# Mutations in an antibody Fv directed at an Orenia HMA domain

An exposed loop aspartate, offering its carboxylate to the heavy chain, marks this site on an HMA domain-containing protein from Orenia. Further acidic residues lie nearby, along with a helical leucine and valine. All structures and binding effects described here are computed and would need confirmation by experiment.

Target sequence: MKKKVYLENIESEEDLDLIKGNLKEIDEIKFVNVDAKDNSITATLKKQITDQKIKEGIKTVSDCHVEKIYDLD

Starting Fv: VH: EVQLLESGGGLVQPGGSLRLSCAASGFTFSRYSMSWVRQAPGKGLEWVSAINYDGSEIYYADSVKGRFTISRDNSKNTLYLQMNSLRAEDTAVYYCAKRRSLKYYWGQGTLVTVSS VL: DIQMTQSPSSLSASVGDRVTITCRASQSINFLLNWYQQKPGKAPKLLIYAASRLQSGVPSRFSGSGSGTDFTLTISSLQPEDFATYYCQQGWQGLRVTFGQGTKVEIK

Predicted complex (target, then binder):
Amino acid sequence: MKKKVYLENIESEEDLDLIKGNLKEIDEIKFVNVDAKDNSITATLKKQITDQKIKEGIKTVSDCHVEKIYDLD
Amino acid sequence: EVQLLESGGGLVQPGGSLRLSCAASGFTFSRYSMSWVRQAPGKGLEWVSAINYDGSEIYYADSVKGRFTISRDNSKNTLYLQMNSLRAEDTAVYYCAKRRSLKYYWGQGTLVTVSS
Amino acid sequence: DIQMTQSPSSLSASVGDRVTITCRASQSINFLLNWYQQKPGKAPKLLIYAASRLQSGVPSRFSGSGSGTDFTLTISSLQPEDFATYYCQQGWQGLRVTFGQGTKVEIK
């Protein structure tokens, strides 16, 4: 199970690094990959997670916000 | 270069009101969350209030809730703090702060003195 | 609210000393902790963010470590310009922040 998250209001790769670091601490998430050219992240899941919990994890460390979330696989 | 310039501090009697302003320049103000942090003379830092980039989320410390109102005008690049029902314990230097990626960038502060 | 407790409240040290300041959170905040330096009459200056990341322009004698509830700021060799008050700050609650009470570092 994967979710692909597109982000707005990214200023630098530091935003993405902090978001990656914080999302990796969420129990439902196995690992996180960042695509800086696409302004997106892909979360590989251990178990289902709500879109709201992902959005909260992003908001905690940044002023970035979620443009779209796609379910993959 | 980021610049944050606080103003509106001064001497006021208990029960009075003041409005603080923070003029921002050197960055796109409307993309950033903003905060007020205060420091009483000889004391530590105390967070007061925060507002997100578009004003849709607003938070207050319990010590000021109901008395203080944070706001922003993104067309004027200005952050505000309306302070009502002031008490002696509100005496402090008030700092405006910009937040991005966990990092806070601070203004110079403005002194508020609440005294009979 | 998450409470942040610094130790010690003050310390005296000499130039060249290794100085260690600790900060404890009342609950886990993962790595979301910042350290600030403040000199009298000045605004706080960011030293360390996200527990261990050194802010640009900060001397390498400053370092941060820890995660969860226990965090440390270390100054490997104290310099005259390092006499100041140091604050930790949690970033776990997003825009709601809490500061430690401060640690004053004085010349011996």
């Amino acid at each position: 199970m994967k979710k692909k998250v597109y982000l707005e209001n990214i200023e630098s790769e530091e935003d993405l690094d902090l978001i990656k670091g914080n999302l990796k601490e969420i129990d439902e998430i196995k690992f996180v990959n960042v695509d800086a050219k696409d302004n997106s992240i892909t979360a590989t899941l251990k178990k289902q997670i709500t879109d709201q919990k992902i959005k909260e994890g992003i908001k905690t460390v940044s002023d970035c916000h979620v443009e779209k979330i796609y379910d993959l696989d | 270069e980021v610049q944050l310039l606080e103003s509106g501090g001064g001497l006021v009697q208990p029960g009075g009101s003041l409005r603080l302003s923070c003029a921002a320049s050197g960055f796109t103000f409307s993309r950033y969350s903003m905060s007020w942090v205060r420091q009483a003379p000889g004391k530590g830092l105390e967070w007061v209030s925060a507002i997100n980039y578009d004003g849709s989320e607003i938070y207050y410390a319990d010590s000021v809730k109901g008395r203080f109102t944070i706001s922003r005008d993104n067309s004027k690049n200005t952050l505000y703090l309306q302070m009502n029902s002031l008490r002696a314990e509100d005496t402090a230097v008030y700092y405006c702060a910009k937040r991005r990626s966990l990092k806070y960038y601070w203004g110079q502060g403005t002194l508020v003195t609440v005294s009979s | 609210d998450i409470q942040m407790t610094q130790s010690p409240s003050s310390l005296s040290a000499s130039v060249g000393d290794r100085v260690t300041i600790t900060c404890r959170a009342s609950q886990s905040i993962n790595f979301l902790l910042n350290w600030y330096q403040q000199k009298p009459g000045k605004a706080p200056k960011l030293l360390i963010y996200a527990a261990s990341r050194l802010q640009s322009g900060v001397p390498s004698r400053f370092s941060g470590s820890g995660s969860g509830t226990d965090f440390t700021l270390t100054i490997s060799s104290l310099q005259p310009e390092d006499f100041a008050t140091y604050y930790c700050q949690q970033g776990w609650q997003g825009l709601r922040v809490t500061f430690g009470q401060g640690t004053k570092v004085e010349i011996k």

Binder residues carry the prefix H: (heavy chain) or L: (light chain), and target residues carry none. Numbering is sequential along each chain. Each variant is built on and compared with the working design, the best one so far.

## 1. H:R31S + L:A50I

H:Arg31 in CDR-H1 packs on Asn9 and hydrogen-bonds to it, while L:Ala50 in CDR-L2 grazes Leu18. The binder bearing both mutations is predicted to hold the target far less well than the starting design.

Serine keeps the hydrogen bonding but not the packing. Isoleucine packs on Leu18 while H:Leu102 loses that contact, so the added bulk may simply displace an existing partner.

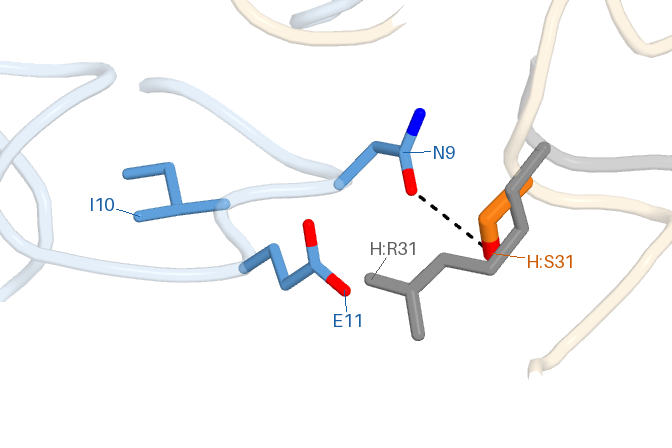
H:R31S near Asn9, Ile10 and Glu11, with the old side chain gray, the new one orange and target residues blue. Only one of the repeated predictions is pictured each time, with dashes for its possible hydrogen bonds; a bond that most other predictions lack is treated as absent in the text.

## 2. L:G94P

L:Gly94 in CDR-L3 lightly touches Thr60. With proline here, predicted affinity falls below that of the working design.

Proline packs on Thr60, but H:Glu57 stops packing on Lys59. Its ring restricts the backbone, which may be unfavorable in this sequence context.

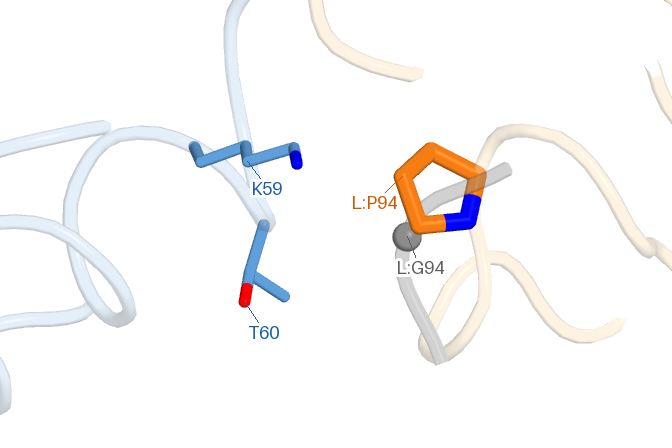
L:G94P near Lys59 and Thr60.

## 3. L:W92Y

L:Trp92 in CDR-L3 makes glancing contact with Asn22 and Thr60. The L:W92Y variant is predicted to bind better and becomes the working design.

Tyrosine only brushes Thr60. The smaller ring may be easier to accommodate, but no new contact explains the gain.

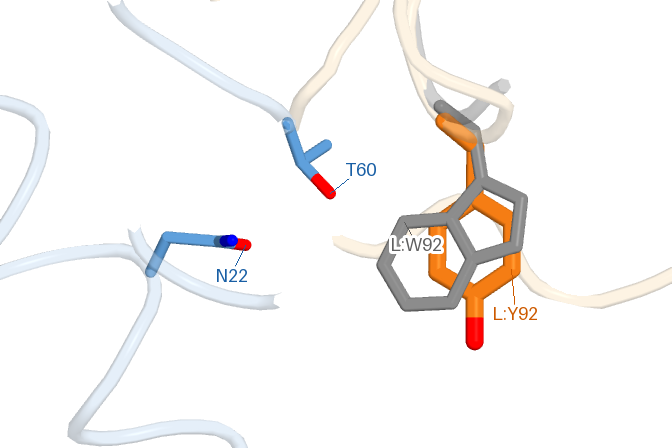
L:W92Y near Asn22 and Thr60.

## 4. H:R100K + H:K103R

In CDR-H3, H:Arg100 hydrogen-bonds to the Asn9 backbone, packs on Glu11 and forms salt bridges with Glu11 and Asp15. H:Lys103 pairs with Glu14. Judged against the working design, the exchange improves predicted binding, and both mutations are carried forward.

H:Lys100 keeps the Glu11 salt bridge, while H:Arg103 spans Glu14 and Asp15. H:Tyr53 gains packing on Asp63, and L:Tyr49 on Leu18. Net charge is unchanged, so the benefit plausibly comes from placing arginine's broad guanidinium beside adjacent carboxylates, although neither mutation is tested alone.

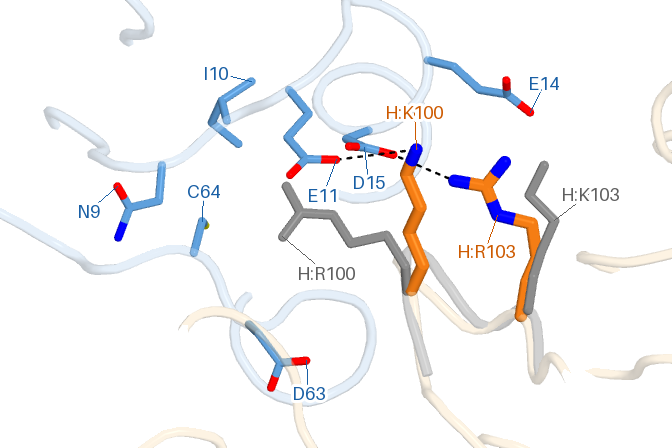
H:R100K + H:K103R near Asn9, Glu11, Glu14 and Asp15.

## 5. H:Y32S + H:S33A

In CDR-H1, H:Tyr32 packs on and hydrogen-bonds to Glu11, and H:Ser33 bonds to Asp63 through backbone and side chain. The binder bearing this pair is expected to attach less well than the working design.

H:Ser32 barely reaches Glu11, and H:Ala33 retains only the backbone bond. H:Arg99 gains a salt bridge to Asp63, but losing hydroxyl bonds to the target's carboxylates may outweigh it.

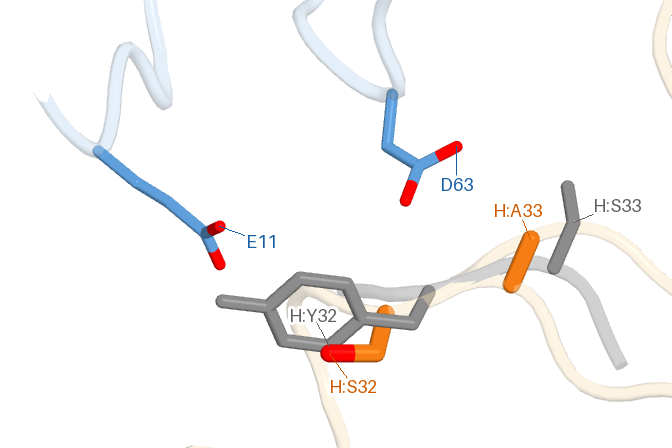
H:Y32S + H:S33A near Glu11 and Asp63.

## 6. H:Y32S + L:V97I

H:Tyr32 again starts against Glu11, whereas L:Val97 in CDR-L3 has no steady target contact. Predicted affinity is about the same, and the working design stands.

H:Ser32 hydrogen-bonds to Glu11, and L:Ile97 stays clear of the target. H:Lys98 gains a salt bridge to Glu11, and H:Arg99 bonds to the Lys59 and Ser62 backbone, perhaps compensating for the missing ring. The comparison suggests that H:S33A contributes to the loss in variant 5.

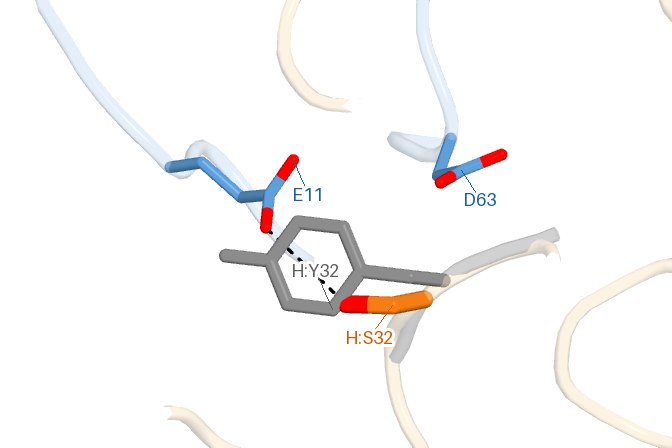
H:Y32S near Glu11 and Asp63.

## 7. H:R99K + L:R53N

H:Arg99 in CDR-H3 hydrogen-bonds to the Thr60 backbone, and L:Arg53 in CDR-L2 packs on Leu18. This variant is predicted to bind far worse.

H:Lys99 only skims Thr60 and Asp63, L:Asn53 has no steady contact, and H:Ser101 loses its bond to Asp15. Lysine preserves charge but may lack the reach and geometry of arginine. Removing a positive charge from L:53, near an acidic surface, could also contribute.

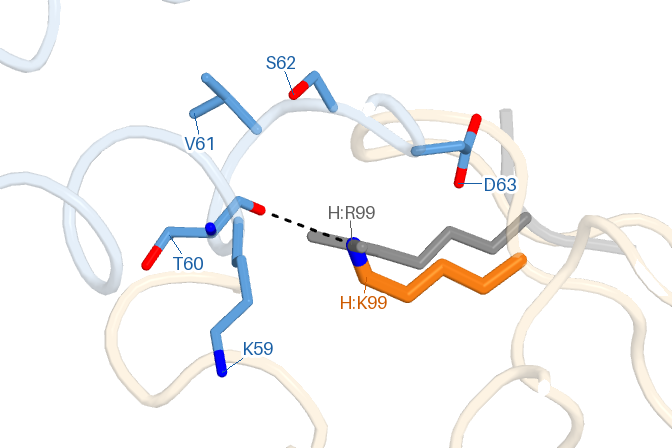
H:R99K near the segment from Lys59 to Asp63.

## 8. H:Y32P + H:R99S

These mutations replace H:Tyr32, which bonds to Glu11, and H:Arg99, which bonds to the Thr60 backbone. Relative to the working design, they greatly diminish predicted binding.

Both new residues merely graze Asp63. Proline has no hydrogen-bond donor, and serine is probably too short to reach Thr60, so either could be responsible.

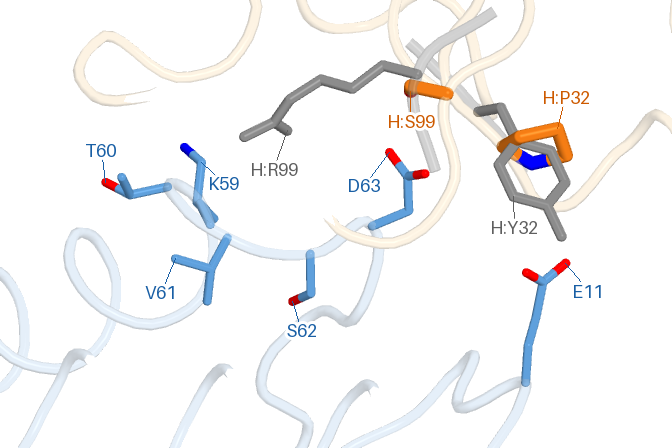
H:Y32P + H:R99S near Glu11, Thr60 and Asp63.

## 9. L:N30E + L:L32I

In CDR-L1, L:Asn30 packs on Glu25, and L:Leu32 lightly touches Asn22, Thr60 and Val61. The binder carrying both changes is modelled as holding the target far more weakly than the working design.

Isoleucine makes the same light contacts as leucine. Glutamate still packs on Glu25 but brings like charges together, making repulsion the likelier cause.

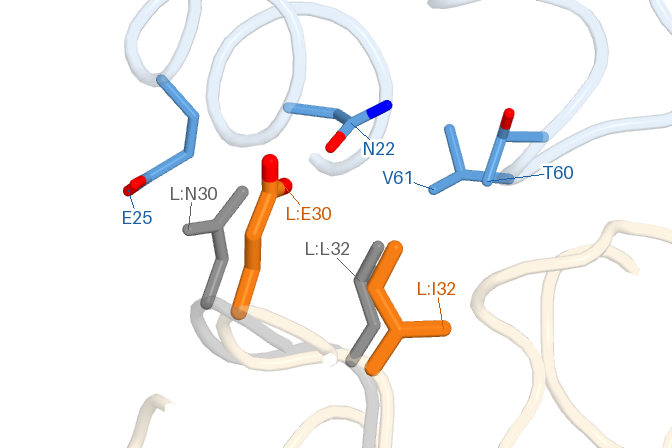
L:N30E + L:L32I near Asn22, Glu25, Thr60 and Val61.

## 10. H:Y32V + H:S33R

H:Tyr32 and H:Ser33 hydrogen-bond to Glu11 and Asp63, respectively. With this pair of mutations, predicted affinity drops sharply.

Valine makes no steady contact. Arginine forms a salt bridge with Asp63 and bonds to the Lys59 and Ser62 backbone, yet CDR-H3 loses bonds from H:Ser101 and H:Arg103 to Asp15. The long side chain may disturb the neighboring loop despite its complementary charge.

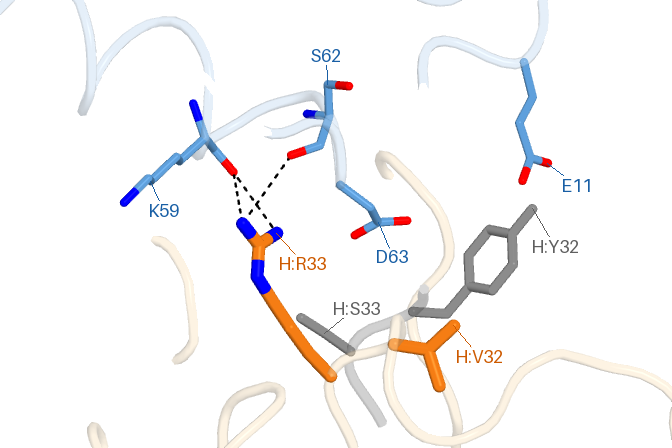
H:Y32V + H:S33R near Glu11, Lys59, Ser62 and Asp63.

## 11. L:V97I

L:Val97, which makes no steady contact with the target, is now mutated alone. The variant is predicted to bind about as well as the working design and is not retained.

Isoleucine likewise stays off the target, although H:Arg99 gains a salt bridge to Asp63. This near-neutral result implies that H:Y32S is also roughly neutral in variant 6.

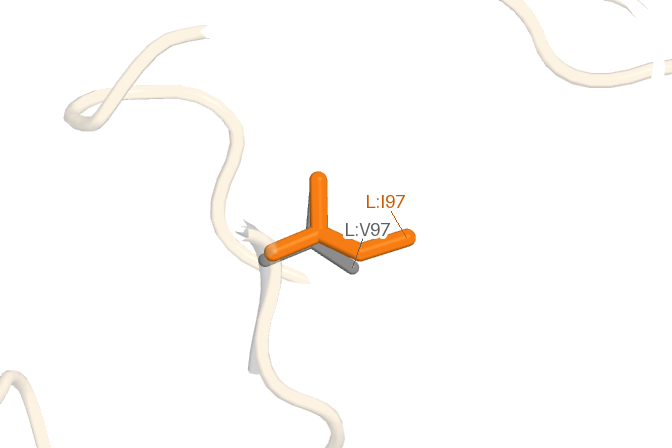
L:V97I, with no target residue close enough to be drawn.

## 12. H:S101Q + L:L32R

H:Ser101 in CDR-H3 hydrogen-bonds to Asp15, and L:Leu32 lies loosely against Asn22, Thr60 and Val61. Compared with the working design, these mutations give far poorer predicted binding.

The complex cannot be modelled with confidence, so no new contacts can be assigned. Both replacements are longer, and one puts charge near the nonpolar Val61, so crowding or charge burial is possible.

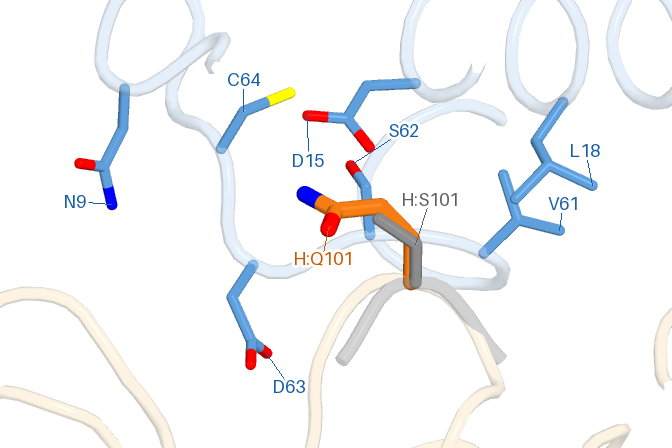
H:S101Q near Asp15, Leu18, Val61 and Asp63.

## 13. H:Y32S + L:G94P

H:Tyr32 packs on and bonds to Glu11, while L:Gly94 grazes Thr60. The binder bearing both mutations is predicted to grip the target better and becomes the working design.

The new side chains make only slight contacts, serine with Glu11 and Asp63, proline with Lys59 and Thr60. However, H:Lys98 pairs with Glu11, and H:Arg99 bonds to the Lys59 backbone and packs on Val61. Variant 6 shows similar changes, suggesting that removing the ring lets CDR-H3 resettle. Because H:Y32S appears neutral there and L:G94P is unfavorable in variant 2, the gain probably depends on their combination or on the mutations adopted since variant 2.

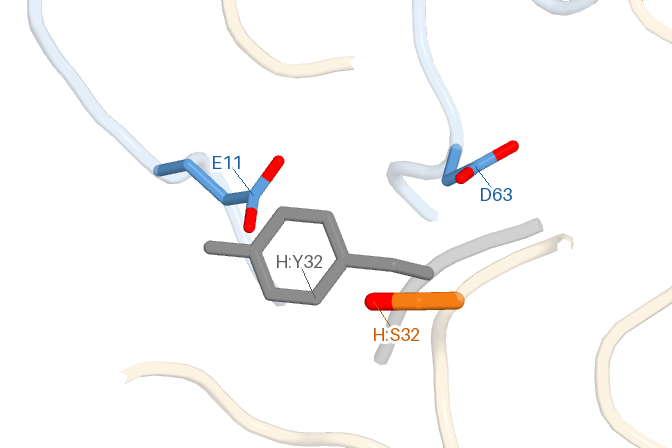
H:Y32S near Glu11 and Asp63.

## 14. H:S32A + L:L32Y

H:Ser32 lightly touches Glu11 and Asp63, and L:Leu32 now packs on Val61. Predicted affinity is greatly reduced from that of the working design.

Alanine grazes only Asp63. Tyrosine hydrogen-bonds to Asn22 and packs on Asn22, Thr60 and Val61, but H:Arg99 loses its hold on Lys59 and Val61. The ring may gain its contacts at the expense of CDR-H3, although loss of the serine hydroxyl could also matter.

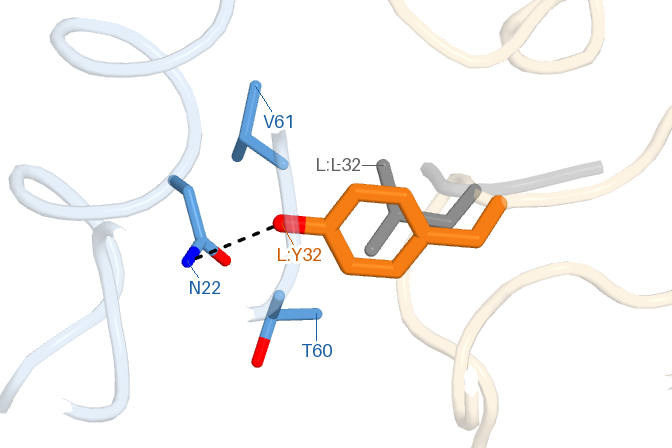
L:L32Y near Asn22, Thr60 and Val61.

## 15. L:Y49H

The framework residue L:Tyr49 packs on and hydrogen-bonds to Glu14. The histidine variant is expected to bind about equally well, leaving the working design unchanged.

Histidine keeps the hydrogen bond without the packing, while H:Ser101 now packs on Glu14. A polar ring able to donate to the carboxylate appears sufficient.

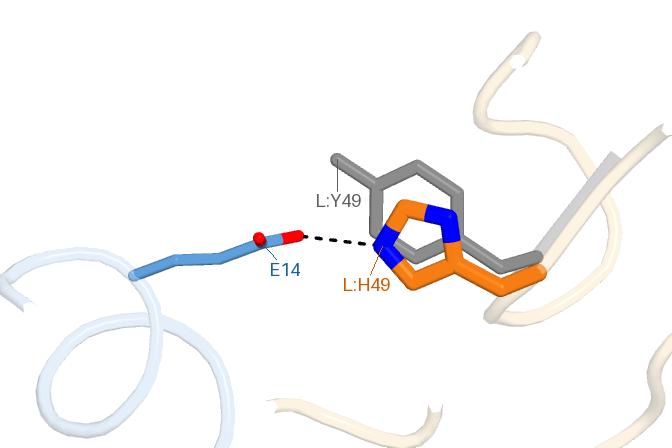
L:Y49H near Glu14.

## 16. L:N30S + L:L32I

L:Asn30 hydrogen-bonds to Asn22 and packs on Glu25, and L:Leu32 packs on Val61. Against the working design, the pair makes little difference to predicted binding and is not adopted.

Serine preserves the Asn22 bond, and isoleucine the Val61 packing. Tolerance of L:L32I here points to glutamate as the liability in variant 9, though the backgrounds differ.

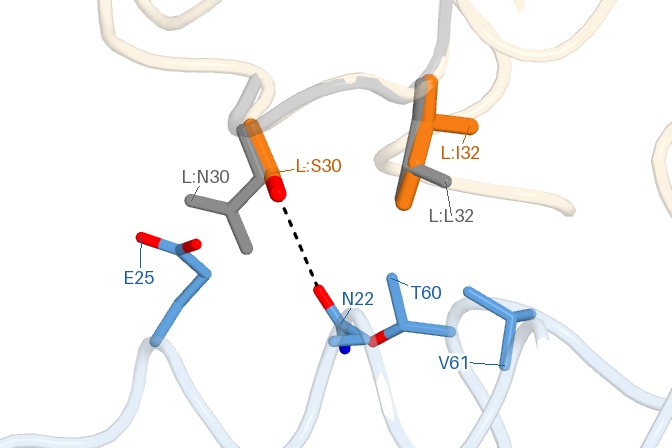
L:N30S + L:L32I near Asn22, Glu25, Thr60 and Val61.

## 17. H:R99Y + H:R103L

H:Arg99 bonds to the Lys59 and Thr60 backbone, packs on Val61 and Ser62, and pairs with Asp63. H:Arg103 pairs with Glu14. The binder bearing both mutations is predicted to hold the target far less well than the working design.

Tyrosine barely meets Thr60 and Asp63, leucine makes no steady contact, and H:Leu102 loses its packing on Val61. Removing these positive charges from an acidic interface is the likely cause, but their separate costs are unknown.

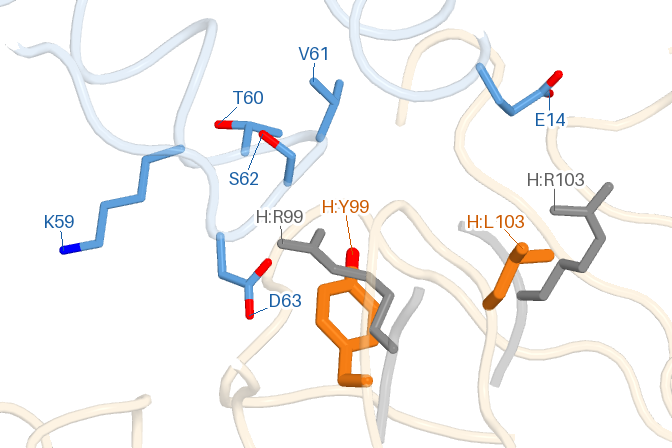
H:R99Y + H:R103L near Glu14, Lys59, Thr60 and Asp63.

## The final design and the preferences of the site

Variant 13 is the best design overall and is predicted to bind far better than the start, with a confidently modelled interface. It carries H:Y32S + H:R100K + H:K103R + L:W92Y + L:G94P.

Final Fv: VH: EVQLLESGGGLVQPGGSLRLSCAASGFTFSRSSMSWVRQAPGKGLEWVSAINYDGSEIYYADSVKGRFTISRDNSKNTLYLQMNSLRAEDTAVYYCAKRKSLRYYWGQGTLVTVSS VL: DIQMTQSPSSLSASVGDRVTITCRASQSINFLLNWYQQKPGKAPKLLIYAASRLQSGVPSRFSGSGSGTDFTLTISSLQPEDFATYYCQQGYQPLRVTFGQGTKVEIK

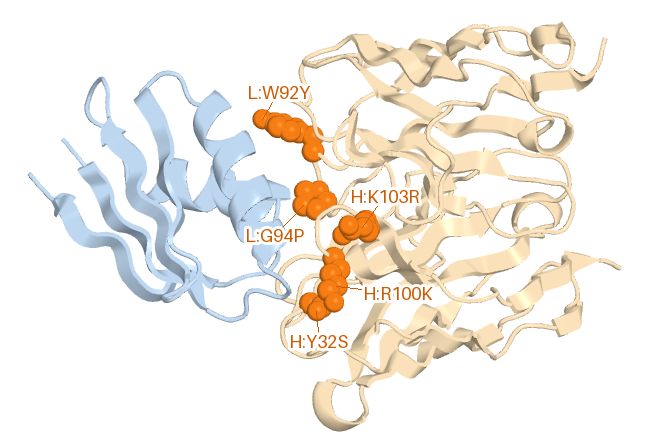
The final complex, with the target pale blue, the binder pale orange and side chains that differ from the start as orange spheres.

The predictions favor a basic CDR-H3 with well-placed charges: H:Lys98 and H:Lys100 at Glu11, H:Arg103 at Glu14, and H:Arg99 along the stretch from Lys59 to Asp63. Every variant replacing H:Arg99 fares far worse, though each carries a second mutation. L:Arg53 adds salt bridges to Glu14 and Asp17, and H:Glu57 pairs with Lys59.

Small hydrogen-bond donors appear to suit H:33, facing Asp63, and H:101, facing Ser12 and Asp15. Leu18 and Val61 are covered by H:Leu102, with leucine or isoleucine at L:32 also meeting Val61, while L:Phe31 rests on Gly21 and Asn22. A neutral polar residue fits L:30, tyrosine or histidine fits L:49, and tyrosine is preferred to tryptophan at L:92. Serine at H:32 and proline at L:94 are favored together in this background.

The predictions argue against negative charge beside Glu25 and against stripping positive charge from CDR-H3. They also discourage, on the evidence of paired mutations, long or bulky replacements at H:33, H:101, L:32 and L:50, where any contacts gained may come at the cost of those CDR-H3 already makes.